# A helical minibinder on an anti-sigma factor antagonist

The surface this binder covers is a largely helical patch on an anti-sigma factor antagonist from Rhodospirillales. Leucines, phenylalanines and a methionine lie among small residues such as glycine, alanine and serine, with charged side chains around them. The binder, 86 residues long, meets the patch mainly through its first two helices.

Target sequence: MNYKTEIADGTTTVEVTGRFTFGDHSSFRKLIEEVRGHDSSTLVLNIAGVDFIDSAGLGMLLLARDEGEKTNTTVVLRGAQGQVKRMLEVARFDTLFKLED

Starting binder: GREREEFIKEVLRIAVKTPEALMSALFIVFPEEGLAKFMEYLVDSGKVKTAEELYNALKGIAEGSGDPELQLVFELLKEVLEEQRQ

Here is the predicted structure of the unmutated complex.
């Protein structure tokens, strides 16, 4: 995966592109550590550019949500499309996250 | 490998707080539709009310499945649940 981060008005927005799989797990942990240092109240993960996610990718999103709860940061998933959207639906992520188009 | 097992346990540790979270986590680590539908039945009907109750309802299926991946996931879940009791 590749990502680009923007901070504005208490919100960190991370634009993620490519594939999100277990091979990305070290990079994703570093991203979450970086975001924690921003002290934002909202983290938006824009995944509109992600074209594939596997079970490890979904697990990493759960880890991000858990970290947000510990730091009073709301985690929002934005723009899921295609296979990614179907995976979020099957895993019932609407019960766990705020999902945006 | 050991890194993957620790990742699975990490996910399971945050999921054992509710049966709904555990159901989602189990589908994530073992995406199988028949098991997912059975878990939905148990949780939605109110037959299980805790993650431990869901584990107990499913462990025989895992043991009898012959699927080493499912057996591993349930061994790791058992370890996580034992950790929560201490």
């Amino acid at each position: 995966m590749n990502y680009k981060t923007e901070i504005a008005d208490g919100t960190t927005t991370v634009e993620v592109t490519g594939r999100f799989t277990f091979g990305d797990h070290s990079s994703f942990r570093k991203l979450i550590e970086e975001v924690r240092g921003h002290d934002s109240s909202t983290l938006v993960l824009n995944i509109a550019g992600v074209d594939f996610i596997d079970s490890a990718g979904l697990g990493m999103l759960l880890l991000a949500r858990d970290e947000g709860e510990k730091t009073n940061t709301t985690v929002v998933l934005r723009g899921a499309q295609g296979q990614v959207k179907r995976m979020l639906e099957v895993a019932r992520f609407d019960t766990l996250f705020k999902l945006e188009d | 490998g050991r890194e993957r097992e620790e990742f699975i346990k990490e996910v399971l540790r945050i999921a054992v707080k509710t049966p709904e979270a555990l159901m989602s986590a189990l589908f994530i680590v073992f995406p199988e539709e028949g098991l997912a539908k059975f878990m939905e039945y148990l949780v939605d009907s109110g037959k299980v009310k805790t993650a431990e109750e869901l584990y107990n309802a499913l462990k025989g299926i895992a043991e009898g499945s012959g699927d080493p991946e499912l057996q591993l996931v349930f061994e790791l879940l058992k370890e996580v649940l034992e950790e929560q009791r201490q």

All structures and binding effects described here are computed estimates, which only experiments could confirm. Each mutant is compared with its parent, the best design up to that point, and every replacement is in the binder.

## The contact faces of helices 1 and 2

Phe27Tyr, in helix 2, leaves predicted affinity about the same. The parent's phenylalanine rests against target Val90 and Ala91, and tyrosine adds a hydroxyl to that ring. The mutant cannot be placed reliably on the target, so the hydroxyl's role is unknown, and the parent stays.

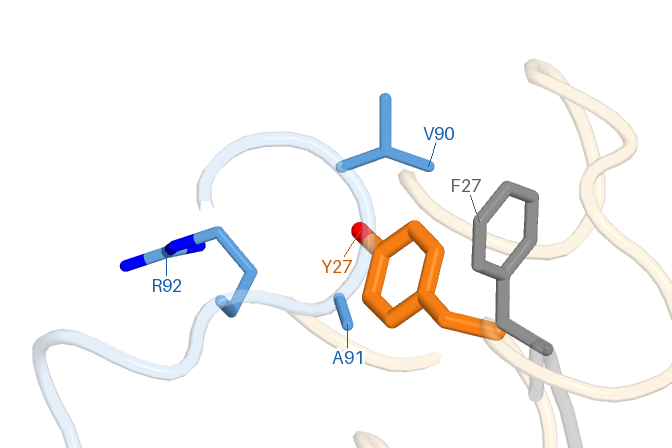
Phe27Tyr, with the old side chain in gray, the new one in orange, and target Val90, Ala91 and Arg92 in blue. Here and below, any dashes link polar atoms that lie close in one sampled model; only those that persist from model to model count as bonds in the text.

Phe7Tyr with Glu10Pro, both in helix 1, is also computed to be roughly neutral. Phe7 lies against target Phe22, Ala56, Gly59, Met60 and Leu63, while Glu10 forms a salt bridge with target Arg29. Proline removes that charge and usually strains a helix, but the mutant's pose is too uncertain to explain why no penalty appears. Neither replacement is kept.

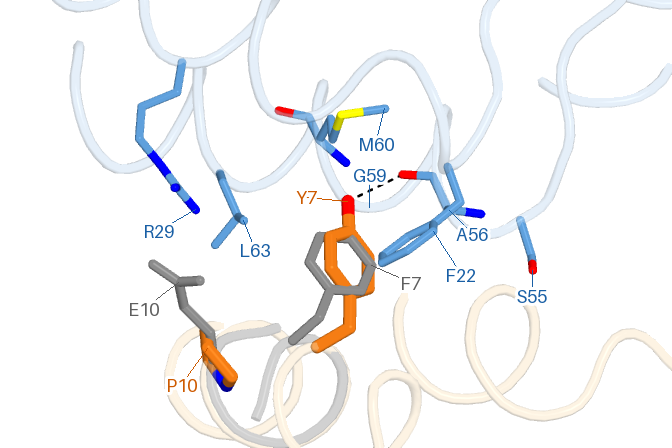
Phe7Tyr and Glu10Pro beside target Phe22, Arg29, Met60 and Leu63.

With Ile14Ala, further along helix 1, the design is predicted to bind much more tightly. Isoleucine touches target Leu62, Leu63 and Asp66, whereas alanine reaches only Asp66; meanwhile, binder Ile28 gains contact with target Gly59. A smaller side chain may let the binder settle better, and alanine also suits a helix. This mutant becomes the parent.

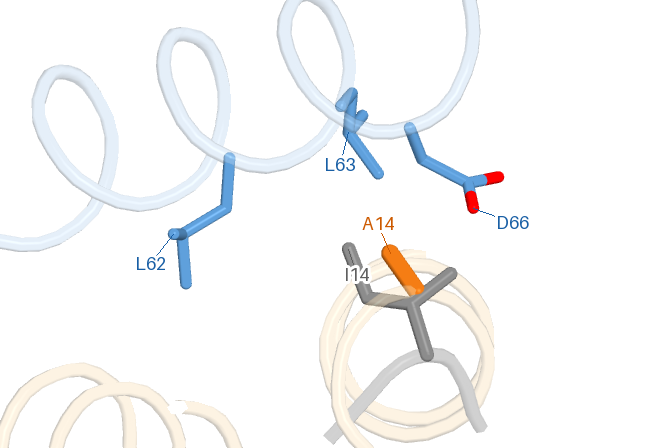
Ile14Ala opposite target Leu62, Leu63 and Asp66.

## Helix 1 and the charged rim

Combining Glu10Phe with Ala14Phe is expected to reduce affinity sharply. Phenylalanine cannot reproduce the salt bridge from Glu10 to target Arg29, and a ring at position 14 may crowd target Asp66. Either could matter, but the replacements come together and yield no dependable pose.

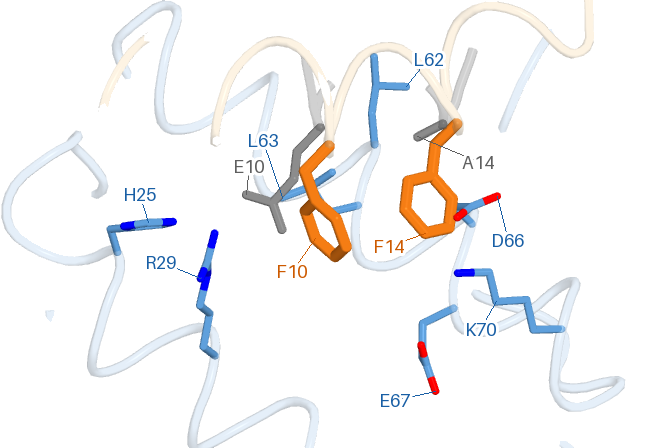
Glu10Phe and Ala14Phe laid onto the parent's pose, near target Arg29, Leu63 and Asp66.

Lys17Phe paired with Met23Asp is computed to be strongly unfavorable. In the parent, Lys17 forms salt bridges with target Asp66 and Glu69, and Met23 in helix 2 leans on target Arg92. Losing a positive charge beside two carboxylates is a plausible cost, although the mutant's own contacts are unresolved.

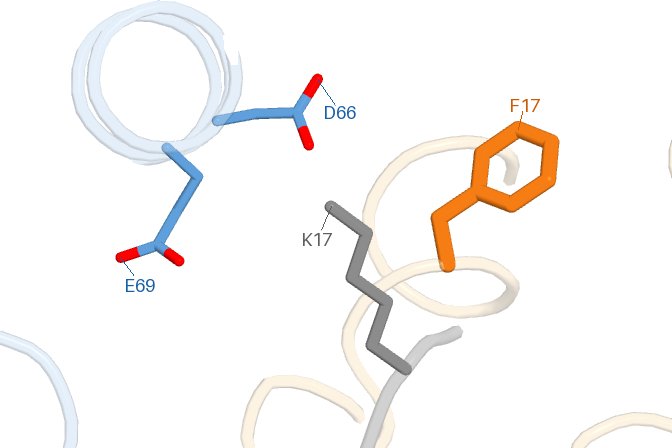
Lys17Phe next to target Asp66 and Glu69.

The single mutant Lys17Leu is predicted to bind more weakly. Leucine gives up the salt bridges to target Asp66 and Glu69 and finds no lasting contact in exchange. This acidic edge appears to prefer a complementary charge to a hydrophobic group, and the parent retains Lys17.

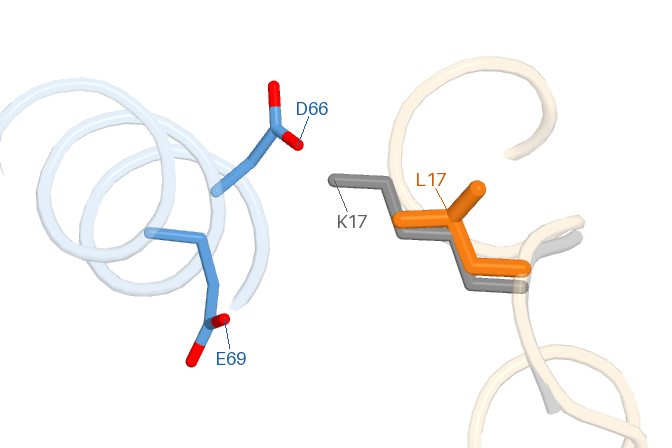
Lys17Leu with target Asp66 and Glu69.

## Helix 2 over the central patch

When Ala25Tyr and Ile28Ala are made together, the modelled interface improves greatly. Ala25 only grazes target Leu62, but tyrosine covers both Leu62 and Gly59, where the absence of a side chain leaves room for a ring. Ala28 keeps the isoleucine's contacts with target Ser55 and Leu58 and gives up Gly59, Leu62 and Phe93.

Bulk thus moves about one turn along helix 2, perhaps to a better fit, though neither replacement can take the credit alone. Helix 1 adjusts too: Glu3 gains a hydrogen bond to target His25, Arg4 meets target Phe22, and Val11 reaches target Leu63. Some contacts lapse, including the bridge from Lys17 to target Glu69. Both replacements pass into the new parent.

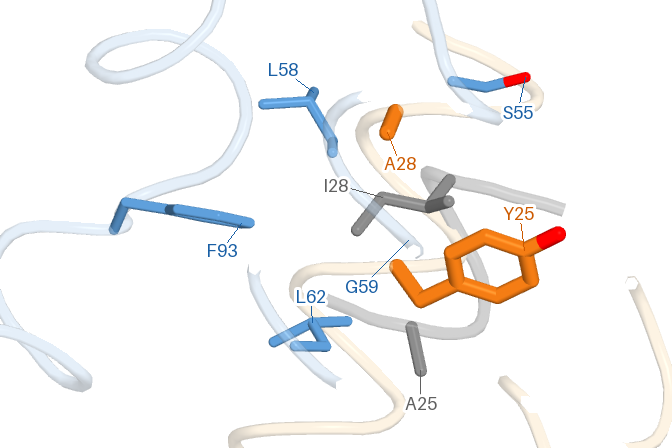
Ala25Tyr and Ile28Ala over target Ser55, Leu58, Gly59, Leu62 and Phe93.

## Along helix 1

Ala14Asn is expected to reduce affinity substantially. Asparagine still touches target Asp66 and even adds a hydrogen bond to it, but binder Lys17 loses its packing against that residue. The new bond may not repay the cost of stripping water from an amide and disturbing a neighbor. Asparagine is also a poorer helix former than alanine.

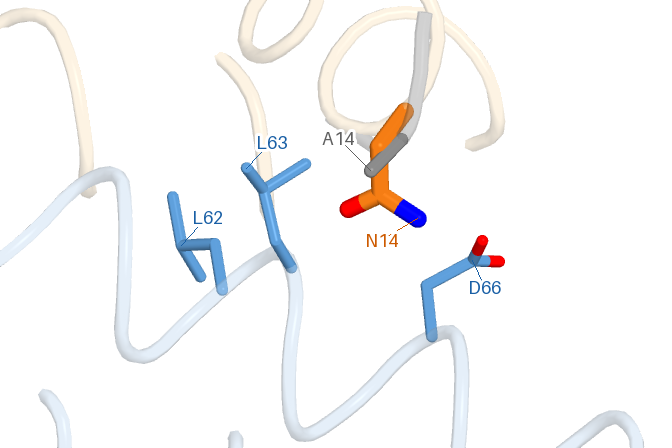
Ala14Asn facing target Leu62, Leu63 and Asp66.

A mutant carrying Val11Tyr and Glu20Val is predicted to bind far more weakly. Val11 fits against target Gly59 and Leu63, whereas Glu20, in helix 2, scarcely reaches target Leu96. Tyrosine may be too large for the valine's place, but without a trustworthy pose or separate mutants this remains a guess.

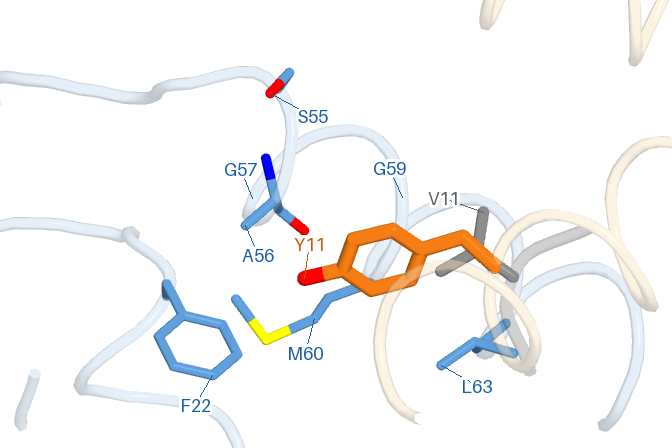
Val11Tyr among target Phe22, Ala56, Gly59, Met60 and Leu63.

With Glu3Arg and Ala14Gly, the modelled interface deteriorates markedly. Arginine loses the hydrogen bond to target His25 and only brushes Phe22, while glycine hardly meets target Asp66. Binder Lys17 and Tyr25 also lose packing, against target Asp66 and Gly59 respectively. Both the charge reversal and glycine's tendency to loosen a helix could contribute, and the parent is unchanged.

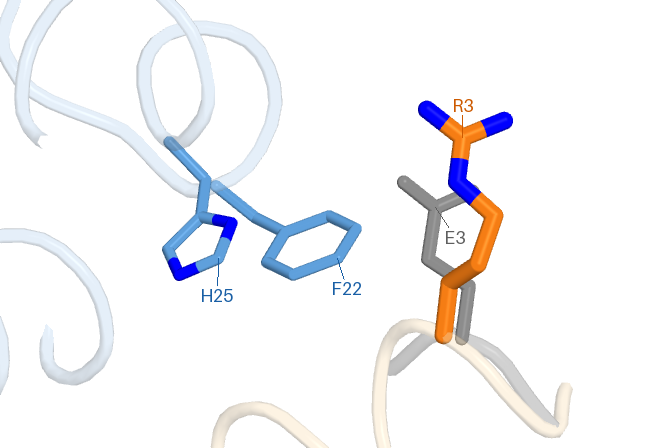
Glu3Arg near target Phe22 and His25.

## The flanks and center of the patch

Phe27Glu together with Glu69Gln has little effect on predicted affinity. The parent's ring lies on target Ala91 and Arg92, and glutamate makes only glancing contact with these and Val90. Binder position 69, in helix 5, has no persistent target contact in either form. The ring seems dispensable, but the pair is not carried forward.

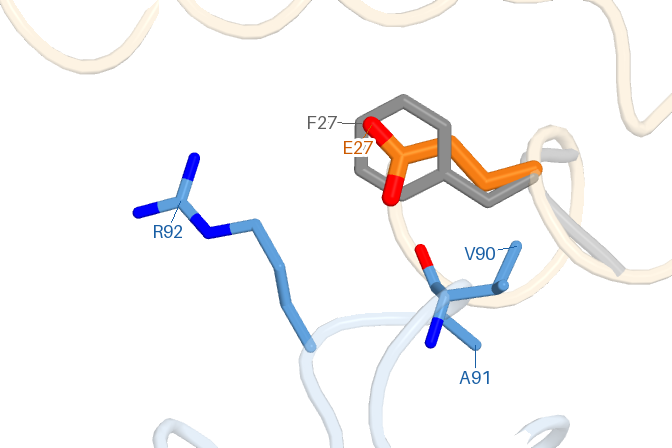
Phe27Glu alongside target Val90, Ala91 and Arg92.

Ala14Lys is computed to be unfavorable. Lysine forms a salt bridge with target Asp66, but it also brings its positive charge close to target Lys70, and binder Lys17 again loses its packing on Asp66. Repulsion and crowding may outweigh the new ion pair, which is why a charge has to be judged against all its neighbors.

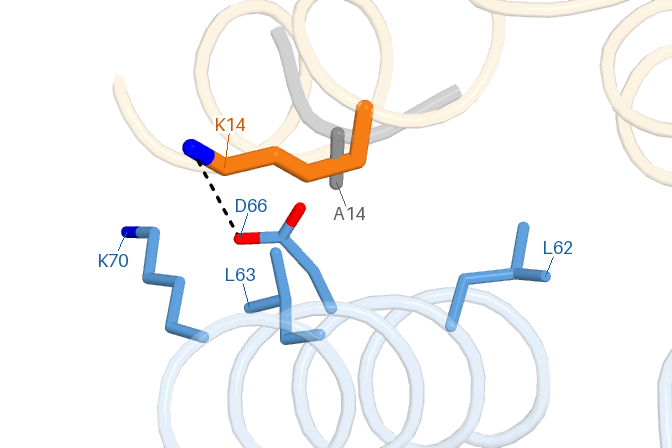
Ala14Lys with target Leu62, Leu63, Asp66 and Lys70.

The Ala28Thr mutant is predicted to bind more weakly. Threonine touches target Ser55 and Leu58 just as alanine does, yet binder Tyr25 comes away from target Gly59. The branched side chain may hold helix 2 a little off the surface, so that the cost shows up at a neighboring position.

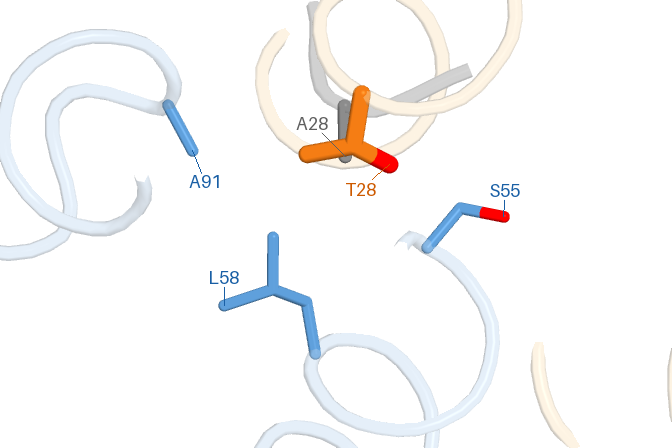
Ala28Thr against target Ser55, Leu58 and Ala91.

## Helices 2 and 3

Val29Leu with Ala36Arg is expected to enhance affinity. Leucine settles against target Ser55, which valine only skims. In helix 3, where alanine has no regular partner, arginine reaches target Val90 and hydrogen-bonds to its backbone. Binder Val11 also picks up target Leu62. Longer reach may help at either position, and both replacements join the parent.

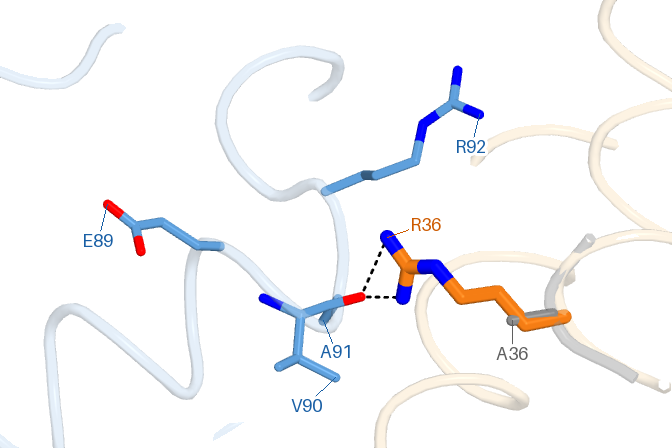
Ala36Arg beside target Glu89, Val90, Ala91 and Arg92.

## The hydrophobic face of helix 1

Phe7Ala makes the modelled interface deteriorate severely. In this parent the ring spans target Phe22, His25, Ala56 and Met60, and alanine retains only Phe22. The same shortening to a methyl group that suits position 14 probably leaves a largely hydrophobic hollow unfilled here.

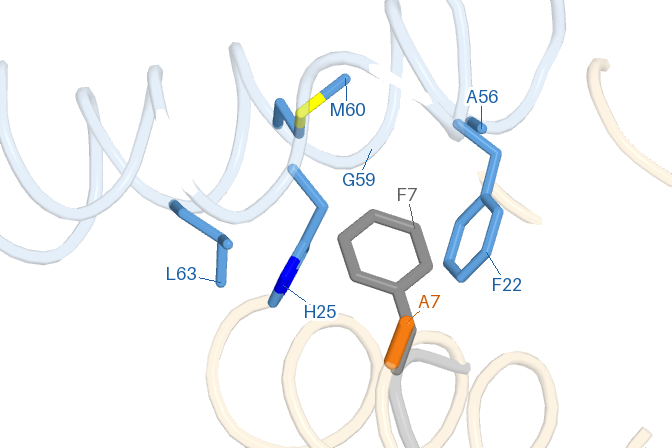
Phe7Ala amid target Phe22, His25, Ala56 and Met60.

For Val11Asn, the computed effect is strongly unfavorable. Valine contacts target Gly59, Leu62 and Leu63, while asparagine keeps Gly59 and loses the leucines. Because the side chains are similar in size, the likely problem is a polar amide facing a nonpolar surface.

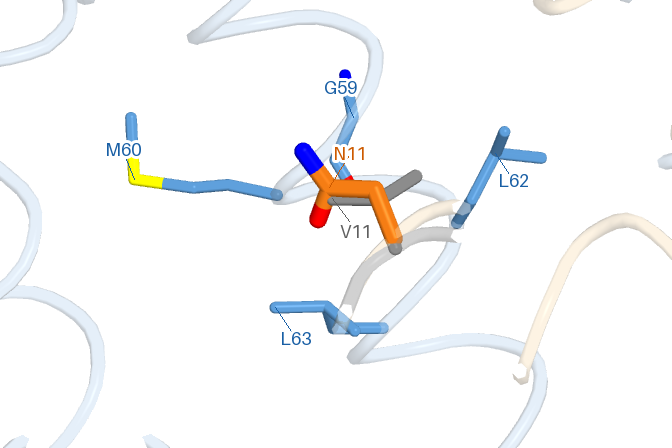
Val11Asn opposite target Gly59, Met60, Leu62 and Leu63.

Phe7Leu combined with Leu29Gly is expected to reduce affinity greatly. Leu7 holds only target Phe22, and Gly29 has almost no contact with target Ser55. Elsewhere, binder Glu3 leaves target Phe22, Val11 leaves target Leu62, and Arg36 loses its hydrogen bond. The pattern at position 7 resembles that of Phe7Ala, although glycine in helix 2 may share the blame. The parent keeps Phe7, Val11 and Leu29.

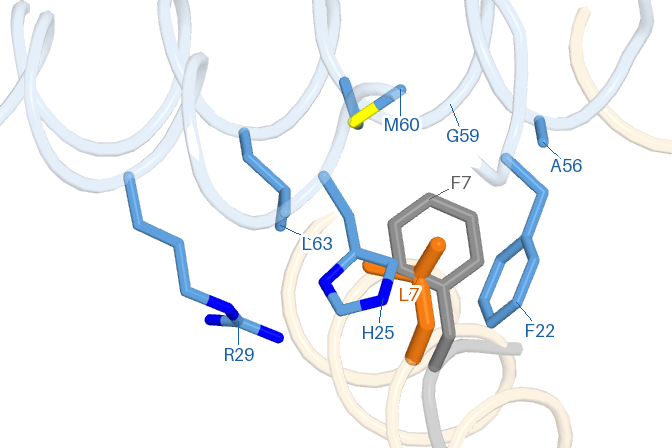
Phe7Leu with target Phe22, His25, Ala56 and Met60.

## Around target Ser55 and Val90

Ala28Ser plus Arg36Leu is predicted to bind about as well as the parent. Serine keeps target Ser55 but not Leu58, and leucine, unable to make the arginine's hydrogen bond, just grazes target Val90. Binder Phe27 shifts from target Arg92 toward Val90. The hydrogen bond therefore seems inessential, though the pair is not adopted.

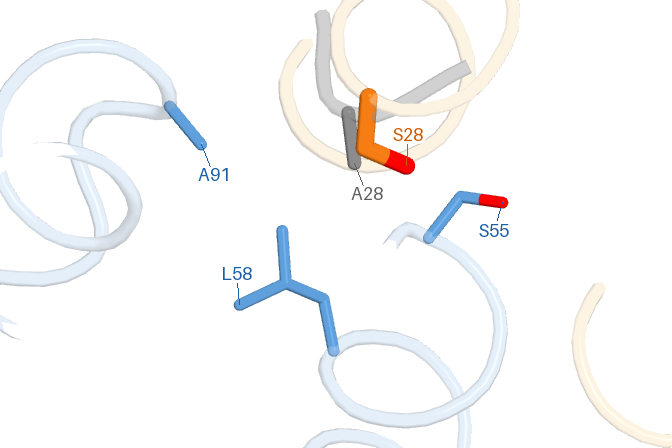
Ala28Ser near target Ser55, Leu58 and Ala91.

With Phe27Ile, the modelled interface improves. Phenylalanine contacts target Ala91 and Arg92, whereas isoleucine sits on Val90 and Ala91. A compact aliphatic group may match these small nonpolar residues better than a ring or a carboxylate does. The gain comes even though binder Arg36 loses its hydrogen bond to target Val90, and Ile27 is kept.

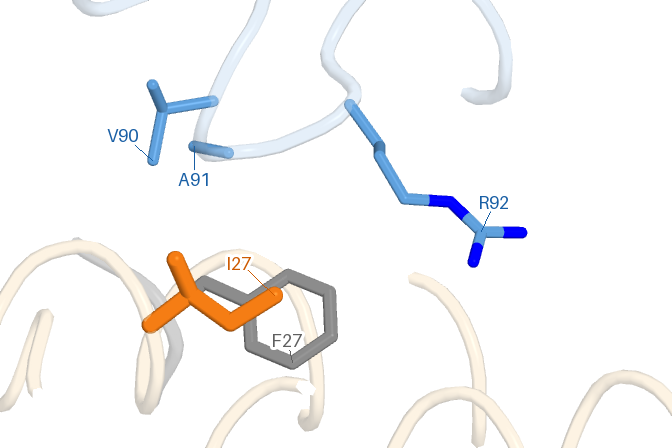
Phe27Ile against target Val90, Ala91 and Arg92.

## The whole interface

The best design of the series carries Ile14Ala, Ala25Tyr, Phe27Ile, Ile28Ala, Val29Leu and Ala36Arg. It is predicted to bind much more tightly than the starting binder, and its interface is modelled with confidence.

Final binder: GREREEFIKEVLRAAVKTPEALMSYLIALFPEEGLRKFMEYLVDSGKVKTAEELYNALKGIAEGSGDPELQLVFELLKEVLEEQRQ

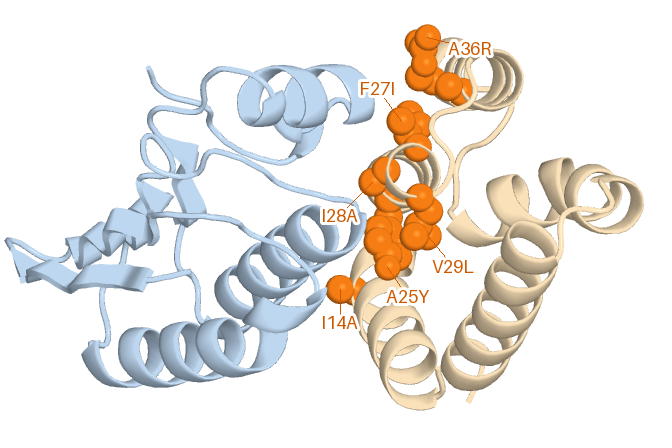
The final complex, with the target in pale blue, the binder in pale orange, and side chains that differ from the start as orange spheres.

On helix 1, the predictions favor a large aromatic at position 7 to cover target Phe22, Ala56 and Met60, and a compact hydrophobe at 11 against target Gly59, Leu62 and Leu63. They prefer alanine at 14 and a positive side chain at 17, both beside target Asp66. On helix 2, they favor tyrosine at 25 paired with a small residue at 28, along with isoleucine at 27. Leu29 and Arg36 are supported only as a pair.

Polar contacts surround this core in the final model: binder Glu3 with target His25, Glu10 with target Arg29, Ser24 with the backbone of target Ala91, and Asp44 with target Arg92. None is tested in isolation, so their individual worth is uncertain.

The predictions argue against shrinking position 7, making 11 polar, enlarging 14 or removing the charge at 17, and against a branched residue at 28 beside Tyr25. Overall, they favor matching each side chain to the room and polarity of its site over adding a hydrogen bond or salt bridge that disturbs the packing nearby.